Substitutions in a minibinder against a clostridial SMI1/KNR4 family protein

The target was an SMI1/KNR4 family protein from Clostridia.

Target sequence: MVWKYKIDLEDKTIFSKIEQSREIEIPEDLKQLVIDENAATPEKYCFMVGNNERVFGSVLSFNKSDDDTVFKALDVVQDKNLLPFGIDPFGNYICLNLKSEEVVFFDHETDRIESTGKKLKQFIESLY

Starting binder sequence: SIEERIVRETALGLKALVLELIANPYLTDDNRGKARKLVSDIEAVLADPEITPQAGMMSLIRYALGYEVLKASAERREAAA

This is the structural model for those sequences.
């Protein structure tokens, strides 16, 4: 996958801070994606959830000073099992379900959640 | 600065494209609502005196992606008509 427009992660200890403050464990493959591609846009960005084609617009930024951040997304999603890590062009979030390990789509207007049925690596590899 | 001017001109150009798309008869009502949201979001970039050029450009790149998806959807519906 080719990624563009990365904003370097400023503080690698941010993961521990989030884990402590939210009482969650962030999977290592998600940490690595953020380290490698914080805020970046994938060249291939389409995915299916149910019968709907959706867009992975970019990885959320884990820098507090940036715009579309994981911190803003956490205030919106408000589900302890969901860790947002991506955003689409319309303000919806792509999240990792921390119990199922599946990537899910969160619709910000309806609060509906739909699973892709894919784990993080499968999800990224399935972008088209 | 030059960067601020580039961001402003990019935002104005993209806004014009999205406004043109809103008038497309093959855009669904749901997608027309999404296009109106894109216009509002682009206007927020233009109106934010504290946004950095880097943050502004990153947002506009995402909004351009949204524009392309909505435009492609309208084009598929037109071809199927």
């Amino acid at each position: 996958m080719v990624w563009k427009y990365k904003i370097d992660l400023e503080d690698k200890t941010i993961f521990s801070k989030i884990e402590q403050s939210r009482e969650i464990e962030i999977p290592e493959d998600l940490k690595q994606l953020v380290i490698d591609e914080n805020a970046a846009t994938p060249e291939k960005y389409c995915f299916m959830v149910g019968n709907n084609e959706r867009v992975f617009g970019s990885v959320l930024s884990f820098n507090k000073s940036d715009d579309d951040t994981v911190f803003k997304a956490l205030d919106v999603v408000q589900d302890k099992n969901l860790l947002p890590f991506g955003i689409d062009p319309f303000g919806n979030y792509i999240c990792l379900n921390l119990k199922s390990e599946e990537v899910v789509f969160f619709d910000h207007e309806t609060d509906r959640i739909e699973s892709t049925g894919k784990k993080l690596k499968q999800f990224i590899e399935s972008l088209y | 600065s030059i960067e601020e001017r580039i961001v402003r001109e990019t935002a104005l150009g993209l806004k014009a494209l999205v406004l043109e798309l809103i008038a497309n008869p093959y855009l669904t009502d749901d997608n027309r609502g999404k296009a109106r949201k894109l216009v509002s979001d682009i206007e927020a970039v233009l109106a934010d005196p504290e946004i950095t050029p880097q943050a502004g450009m990153m947002s506009l790149i995402r909004y351009a992606l949204g524009y392309e998806v909505l435009k492609a959807s309208a084009e598929r519906r037109e071809a199927a008509a």

Every structure and outcome here reflects how a prediction model saw the interface, and none was measured in a laboratory.

1. The first mutant of the starting design, our initial reference, carried Ala11→Gly in helix 1, where the alanine had no lasting contact with the target. Predicted binding was essentially unchanged. Glycine made no contact either, and although binder Arg62 stopped packing against target Asp68, this had little apparent cost.

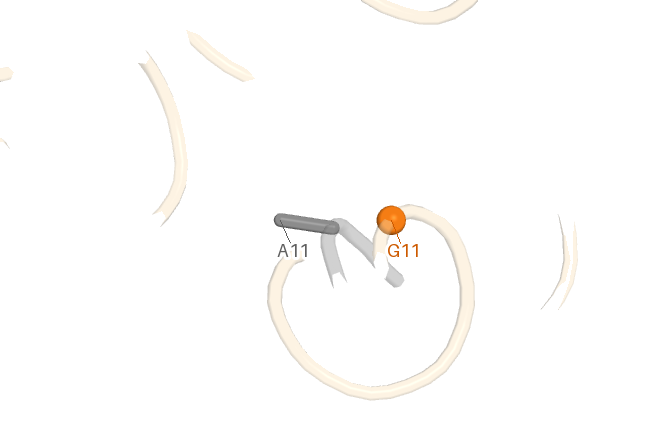
Ala11→Gly is shown with the old residue gray and the new one orange; target residues, blue in the close-ups, are too distant to appear here. Each close-up shows one of several predicted models, with close polar atoms joined by dashes; the text follows the consensus of the predictions, so the two can differ.

2. Lys37→Ile replaced a helix 2 lysine that lay against target Phe90. This left predicted binding about the same. Isoleucine only grazed target Phe90 and Glu109, suggesting that the lysine's packing contributed little.

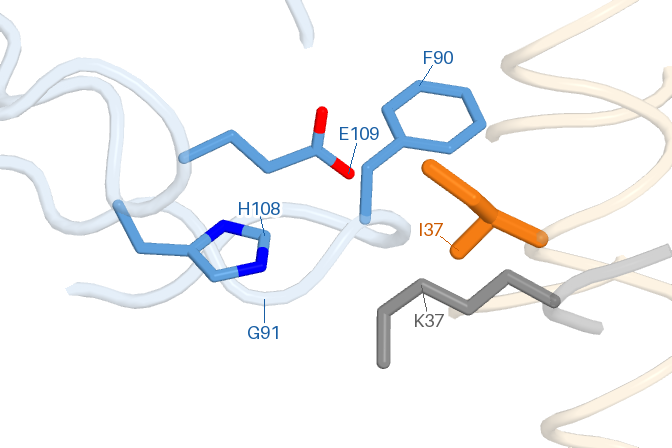
Lys37→Ile is shown with target Phe90, Gly91, His108 and Glu109.

3. Lys34→Trp and Lys37→Met changed two lysines resting on target Phe90, with Lys34 also near the like charge of target Arg54. Predicted binding was sharply reduced. The binder could no longer be placed reliably. Since position 37 had tolerated isoleucine, the bulky tryptophan was the likelier cause, but it was not tested alone.

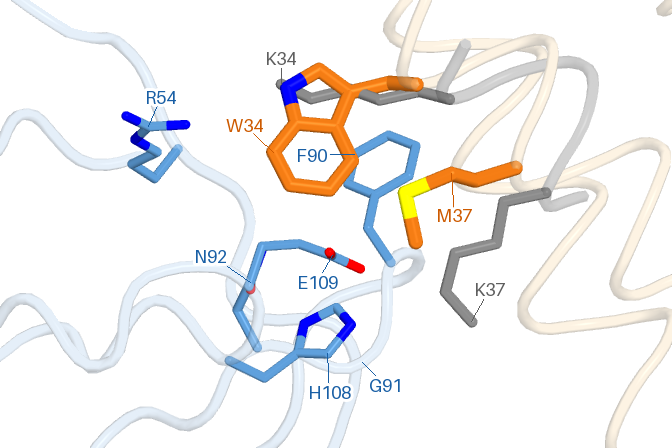
Lys34→Trp and Lys37→Met are shown near target Arg54, Phe90, His108 and Glu109.

4. Lys37→Asn put a short polar side chain in place of the lysine on target Phe90. There was no real change in predicted binding. Asparagine made no persistent contact, again implying that this position was dispensable.

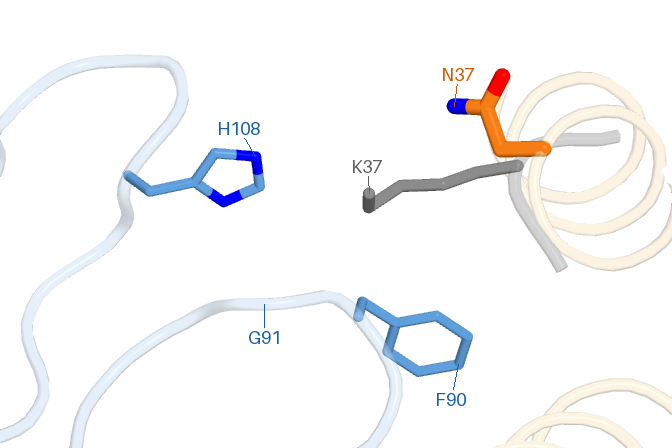
Lys37→Asn appears beside target Phe90, Gly91 and His108.

5. In helix 3, Met58→Leu was paired with Leu65→Phe; the methionine had touched target Tyr5, and the leucine target Tyr45 and Val55. Predicted binding stayed level. Phe65 kept both partners and reached target Pro89, whereas Leu58 merely brushed target Asp67. Elsewhere, binder Asp30 gained a salt bridge to target Arg54 and binder Arg62 shifted its packing from target Gly57 to Pro89, while binder Lys37 and Ile61 lost their contacts. Gains and losses may have cancelled.

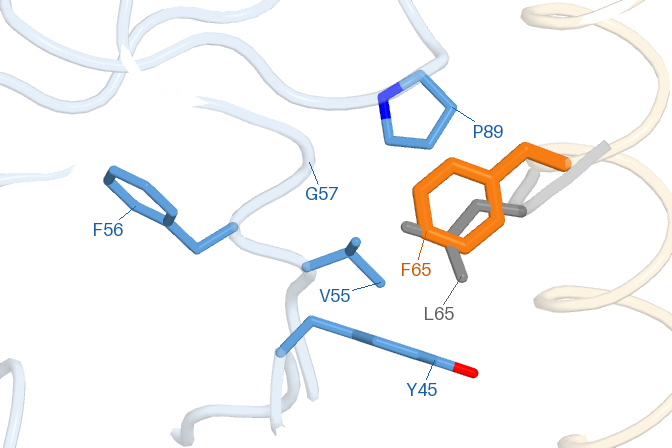
Leu65→Phe is shown with target Tyr45, Val55 and Pro89.

6. Ile2→Arg and Leu17→Gln replaced two hydrophobic helix 1 residues, neither in steady contact with the target. Predicted binding improved, and this mutant became the reference. The new residues also stayed off the target, so the contacts did not explain the gain, and neither substitution could be credited alone.

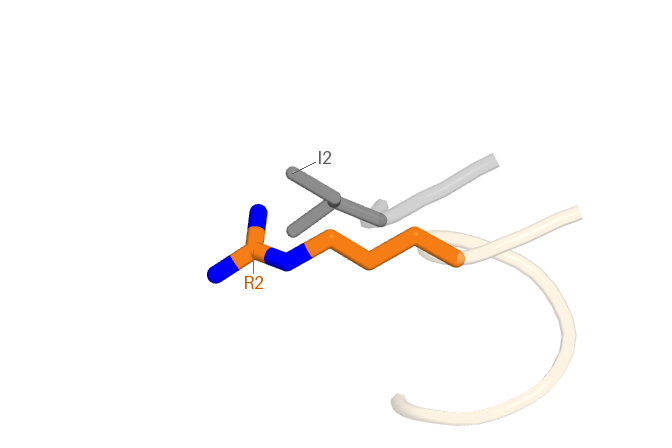
Ile2→Arg is shown with no target residue close enough to draw.

7. Arg76→Asn removed a helix 3 arginine that formed a salt bridge with target Glu53 in the new reference. The substitution reduced predicted binding. Asparagine, shorter and neutral, found no partner, so the lost charge pair was the probable cause.

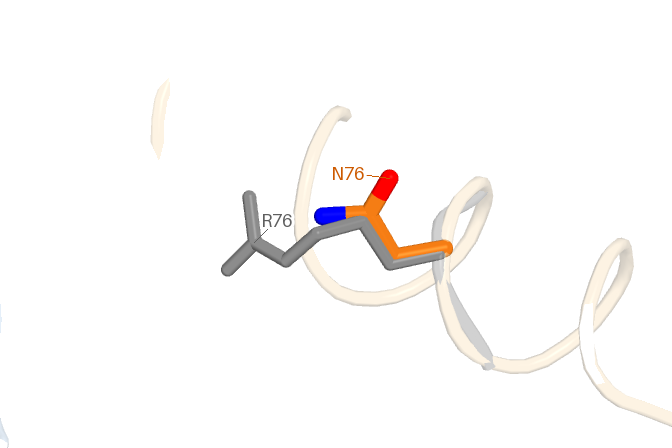
Arg76→Asn is shown with the old binder laid onto the new pose and no target residue near enough to draw.

8. The next mutant combined Gln54→Trp with Arg62→His. The glutamine had only skimmed target Ile7, while the arginine lay against target Gly57 and Ile87 and formed a salt bridge with Asp68. Predicted binding was reduced. Trp54 remained marginal, and His62 packed against target Gly57 and hydrogen-bonded to its backbone but reached neither Ile87 nor Asp68. Losing arginine's length and charge seemed the likelier explanation, though the two substitutions were not separated.

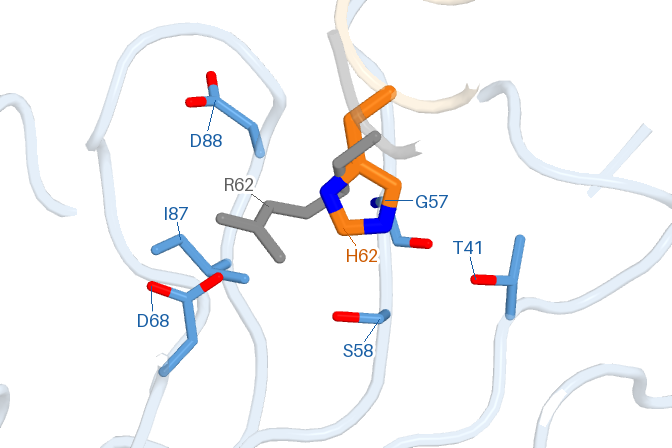
Arg62→His is shown among target Gly57, Asp68, Ile87 and Asp88.

9. Met58→Arg exchanged the methionine resting on target Tyr5 for a longer, charged residue. Predicted binding improved greatly, making this the reference. Arg58 hydrogen-bonded to the backbone of target Tyr5 and Ala39 and packed against Ile7, while binder Arg62 gained packing against target Asp88 and Pro89. A guanidinium group can donate hydrogen bonds to backbone carbonyls, which methionine's side chain cannot, and this may have seated the helix better.

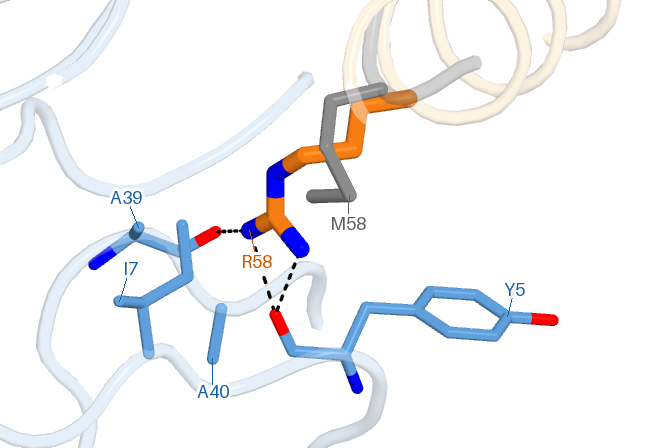
Met58→Arg is shown with target Tyr5, Ile7, Ala39 and Ala40.

10. Arg58→Leu replaced that hydrogen-bonding arginine, and Tyr63→Trp enlarged a residue that just reached target Pro89. Together they greatly reduced predicted binding. Leu58 lay against target Tyr5 and Trp63 against Pro89, but the backbone hydrogen bonds were gone and binder Leu65 had come away from target Val55. The missing bonds, a helix displaced by the larger ring, or both could have been responsible.

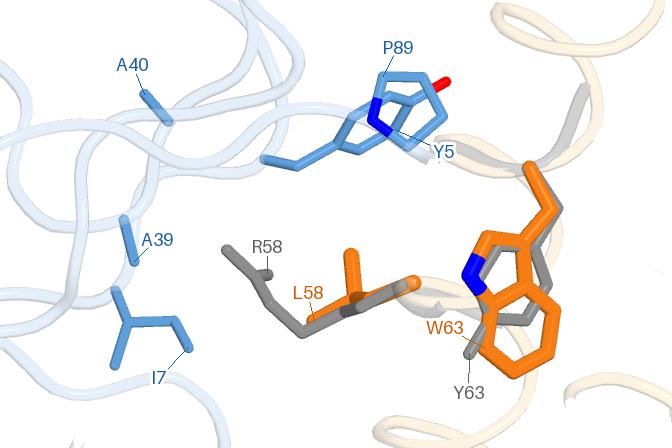
Arg58→Leu and Tyr63→Trp appear with target Tyr5, Ile7, Ala39 and Pro89.

11. Asp41→Ala trimmed a helix 2 residue in glancing contact with target Pro89. Predicted binding was much as before. Alanine made no stable contact. Binder Lys37 traded target Phe90 for a salt bridge with Glu109, binder Val69 reached target Tyr45, and binder Arg62 lost its packing against target Asp88 and Pro89, apparently an even exchange.

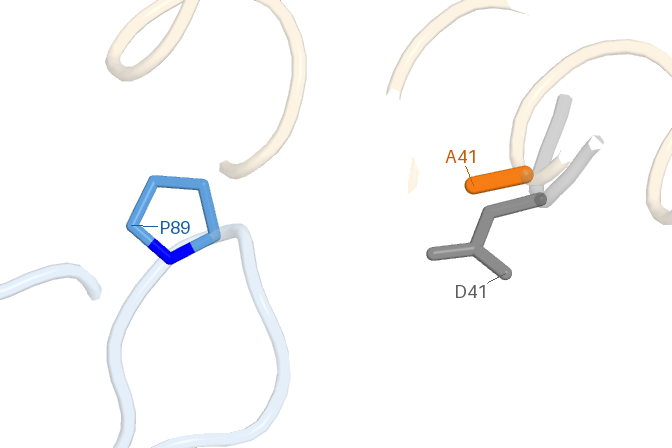
Asp41→Ala is shown next to target Pro89.

12. Leu65→Ile moved the branch point of the side chain lying on target Tyr45 and Val55. The mutant roughly matched the reference in predicted binding. Isoleucine kept only Tyr45, which suggested some latitude in the shape of this hydrophobic contact.

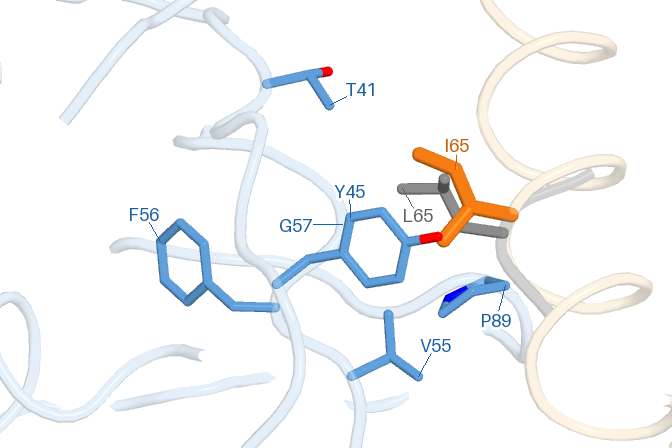
Leu65→Ile is shown facing target Thr41, Tyr45, Val55 and Pro89.

13. Tyr63→Thr removed the ring at the edge of target Pro89. Predicted binding was effectively unchanged. Threonine had no regular contact with the target, so the tyrosine had probably added little.

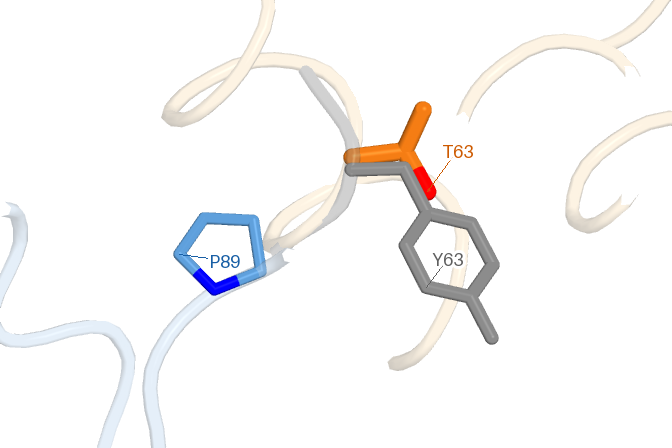
Tyr63→Thr is shown beside target Pro89.

14. Leu38→Glu introduced a charge where a helix 2 leucine had packed against target Phe90. A large reduction in predicted binding followed, and no dependable arrangement of the complex emerged. A carboxylate is costly to strip of water against an aromatic ring, which probably made it a poor replacement for leucine.

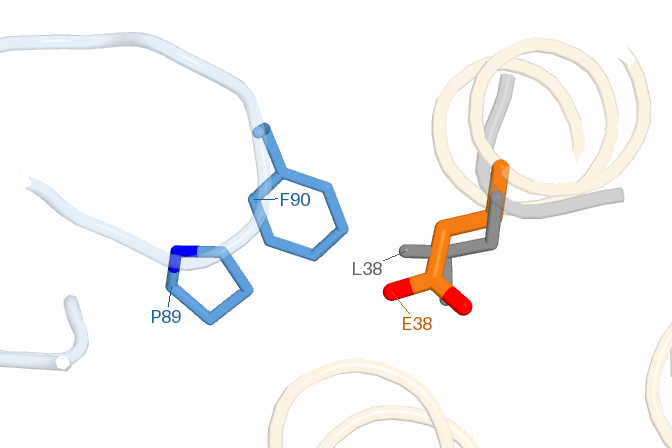
Leu38→Glu is shown with target Pro89 and Phe90.

15. Ser59→Lys replaced a helix 3 serine that had hydrogen-bonded to target Asp67 in the starting design but had no steady partner in the reference. This improved predicted binding, and the mutant was carried forward as the reference. Lys59 formed salt bridges with target Asp67 and Asp68, its reach and positive charge apparently suiting that acidic loop.

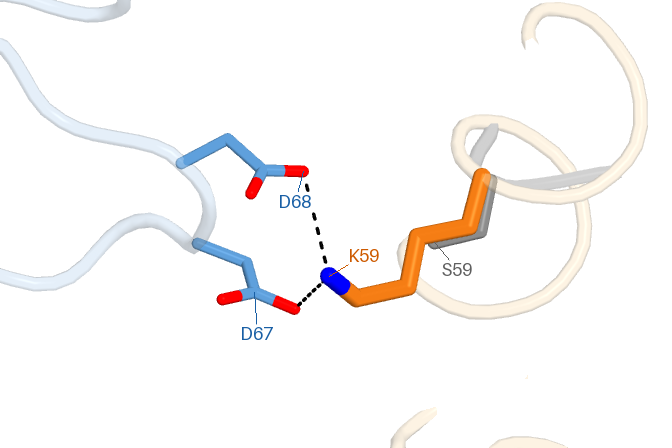
Ser59→Lys is shown with target Asp67 and Asp68.

16. Arg62→Glu was combined with Arg76→Gln. Arg62 had packed against target Gly57, Ile87, Asp88 and Pro89, paired with Asp68 and hydrogen-bonded to the Asp88 backbone; Arg76 had paired with target Glu53. Predicted binding was severely reduced, and the binder's position became uncertain. Both salt bridges were ruled out, and Glu62 would presumably repel target Asp68, but each substitution's share of the damage was unknown.

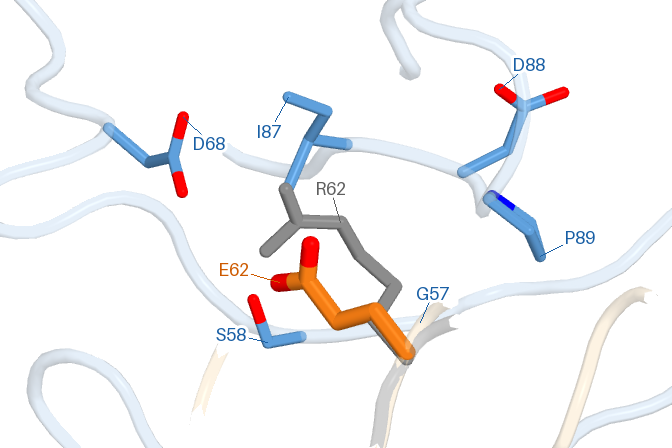
Arg62→Glu is shown with the mutant laid onto the earlier design's pose, near target Gly57, Asp68, Ile87, Asp88 and Pro89.

17. Leu65→Met put a flexible, unbranched chain in place of the leucine on target Tyr45 and Val55. Predicted binding held steady. Methionine kept both contacts and added target Thr41 and Gly57. Together with the phenylalanine and isoleucine mutants, this suggested that various hydrophobic residues served here and that extra contacts brought little.

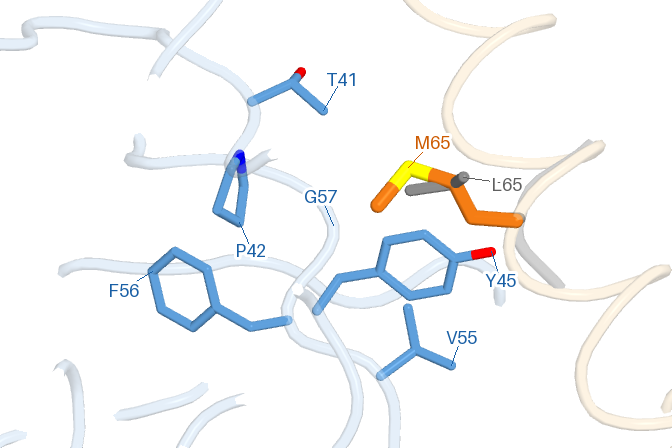
Leu65→Met is shown among target Thr41, Tyr45, Val55 and Gly57.

18. Lys59→Gly removed the side chain bridging target Asp67 and Asp68. Predicted binding was reduced. Glycine made no lasting contact, which supported a role for the salt bridges, although it may also have loosened the helix.

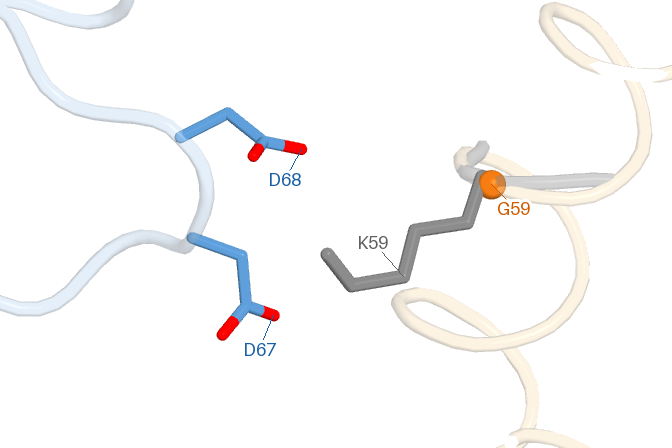
Lys59→Gly appears opposite target Asp67 and Asp68.

19. Arg58→Leu, this time alone, replaced an arginine that packed against target Tyr5 and Ile7 and hydrogen-bonded to the Tyr5 backbone. Predicted binding was about unchanged. Leucine preserved both packing contacts, and binder Lys59 gained packing against target Asp67. Arginine's hydrogen bonding thus seemed dispensable in this background. That cast suspicion on Trp63 in mutant 10, although Lys59, absent then, might have compensated here.

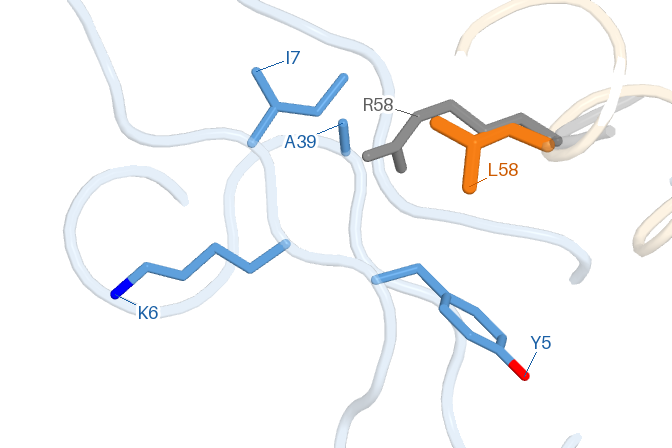
Arg58→Leu is shown with target Tyr5, Lys6, Ile7 and Ala39.

The best design was mutant 15, which carried Ile2→Arg, Leu17→Gln, Met58→Arg and Ser59→Lys. Its predicted binding was greatly improved over the start, and its interface was modelled with confidence.

Final binder sequence: SREERIVRETALGLKAQVLELIANPYLTDDNRGKARKLVSDIEAVLADPEITPQAGMRKLIRYALGYEVLKASAERREAAA

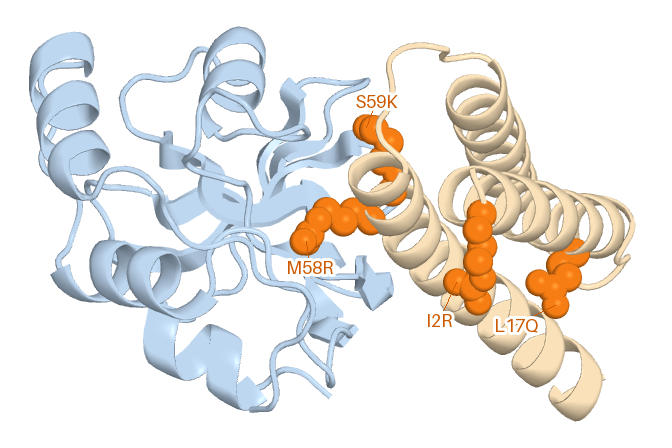
The whole final complex is shown with the target pale blue, the binder pale orange and the side chains that differ from the start as orange spheres.

Overall, the predictions favored long, positively charged side chains along binder helix 3: Lys59 against target Asp67 and Asp68, Arg62 between target Asp68 and the Ile87 to Pro89 segment, and Arg76 against target Glu53. At binder position 58 they favored a residue reaching target Tyr5 and Ile7; arginine was much better than methionine, though leucine did about as well as arginine once Lys59 was present. The polar pair Arg2 and Gln17 on helix 1 also helped, for reasons the contacts did not reveal.

The favored interface also kept hydrophobic cover, with binder Leu38 and Leu70 on target Phe90, binder Ile61 on target Tyr5, binder Val69 on target Val55, and any of several nonpolar residues at binder position 65 on target Tyr45. Binder positions 37, 41 and 63 accepted smaller side chains. The predictions argued against an acid at binder position 38 and against removing the positive charges at 59, 62 or 76, although 62 was changed only in double mutants. With the same caveat, they disfavored tryptophan at binder positions 34 and 63.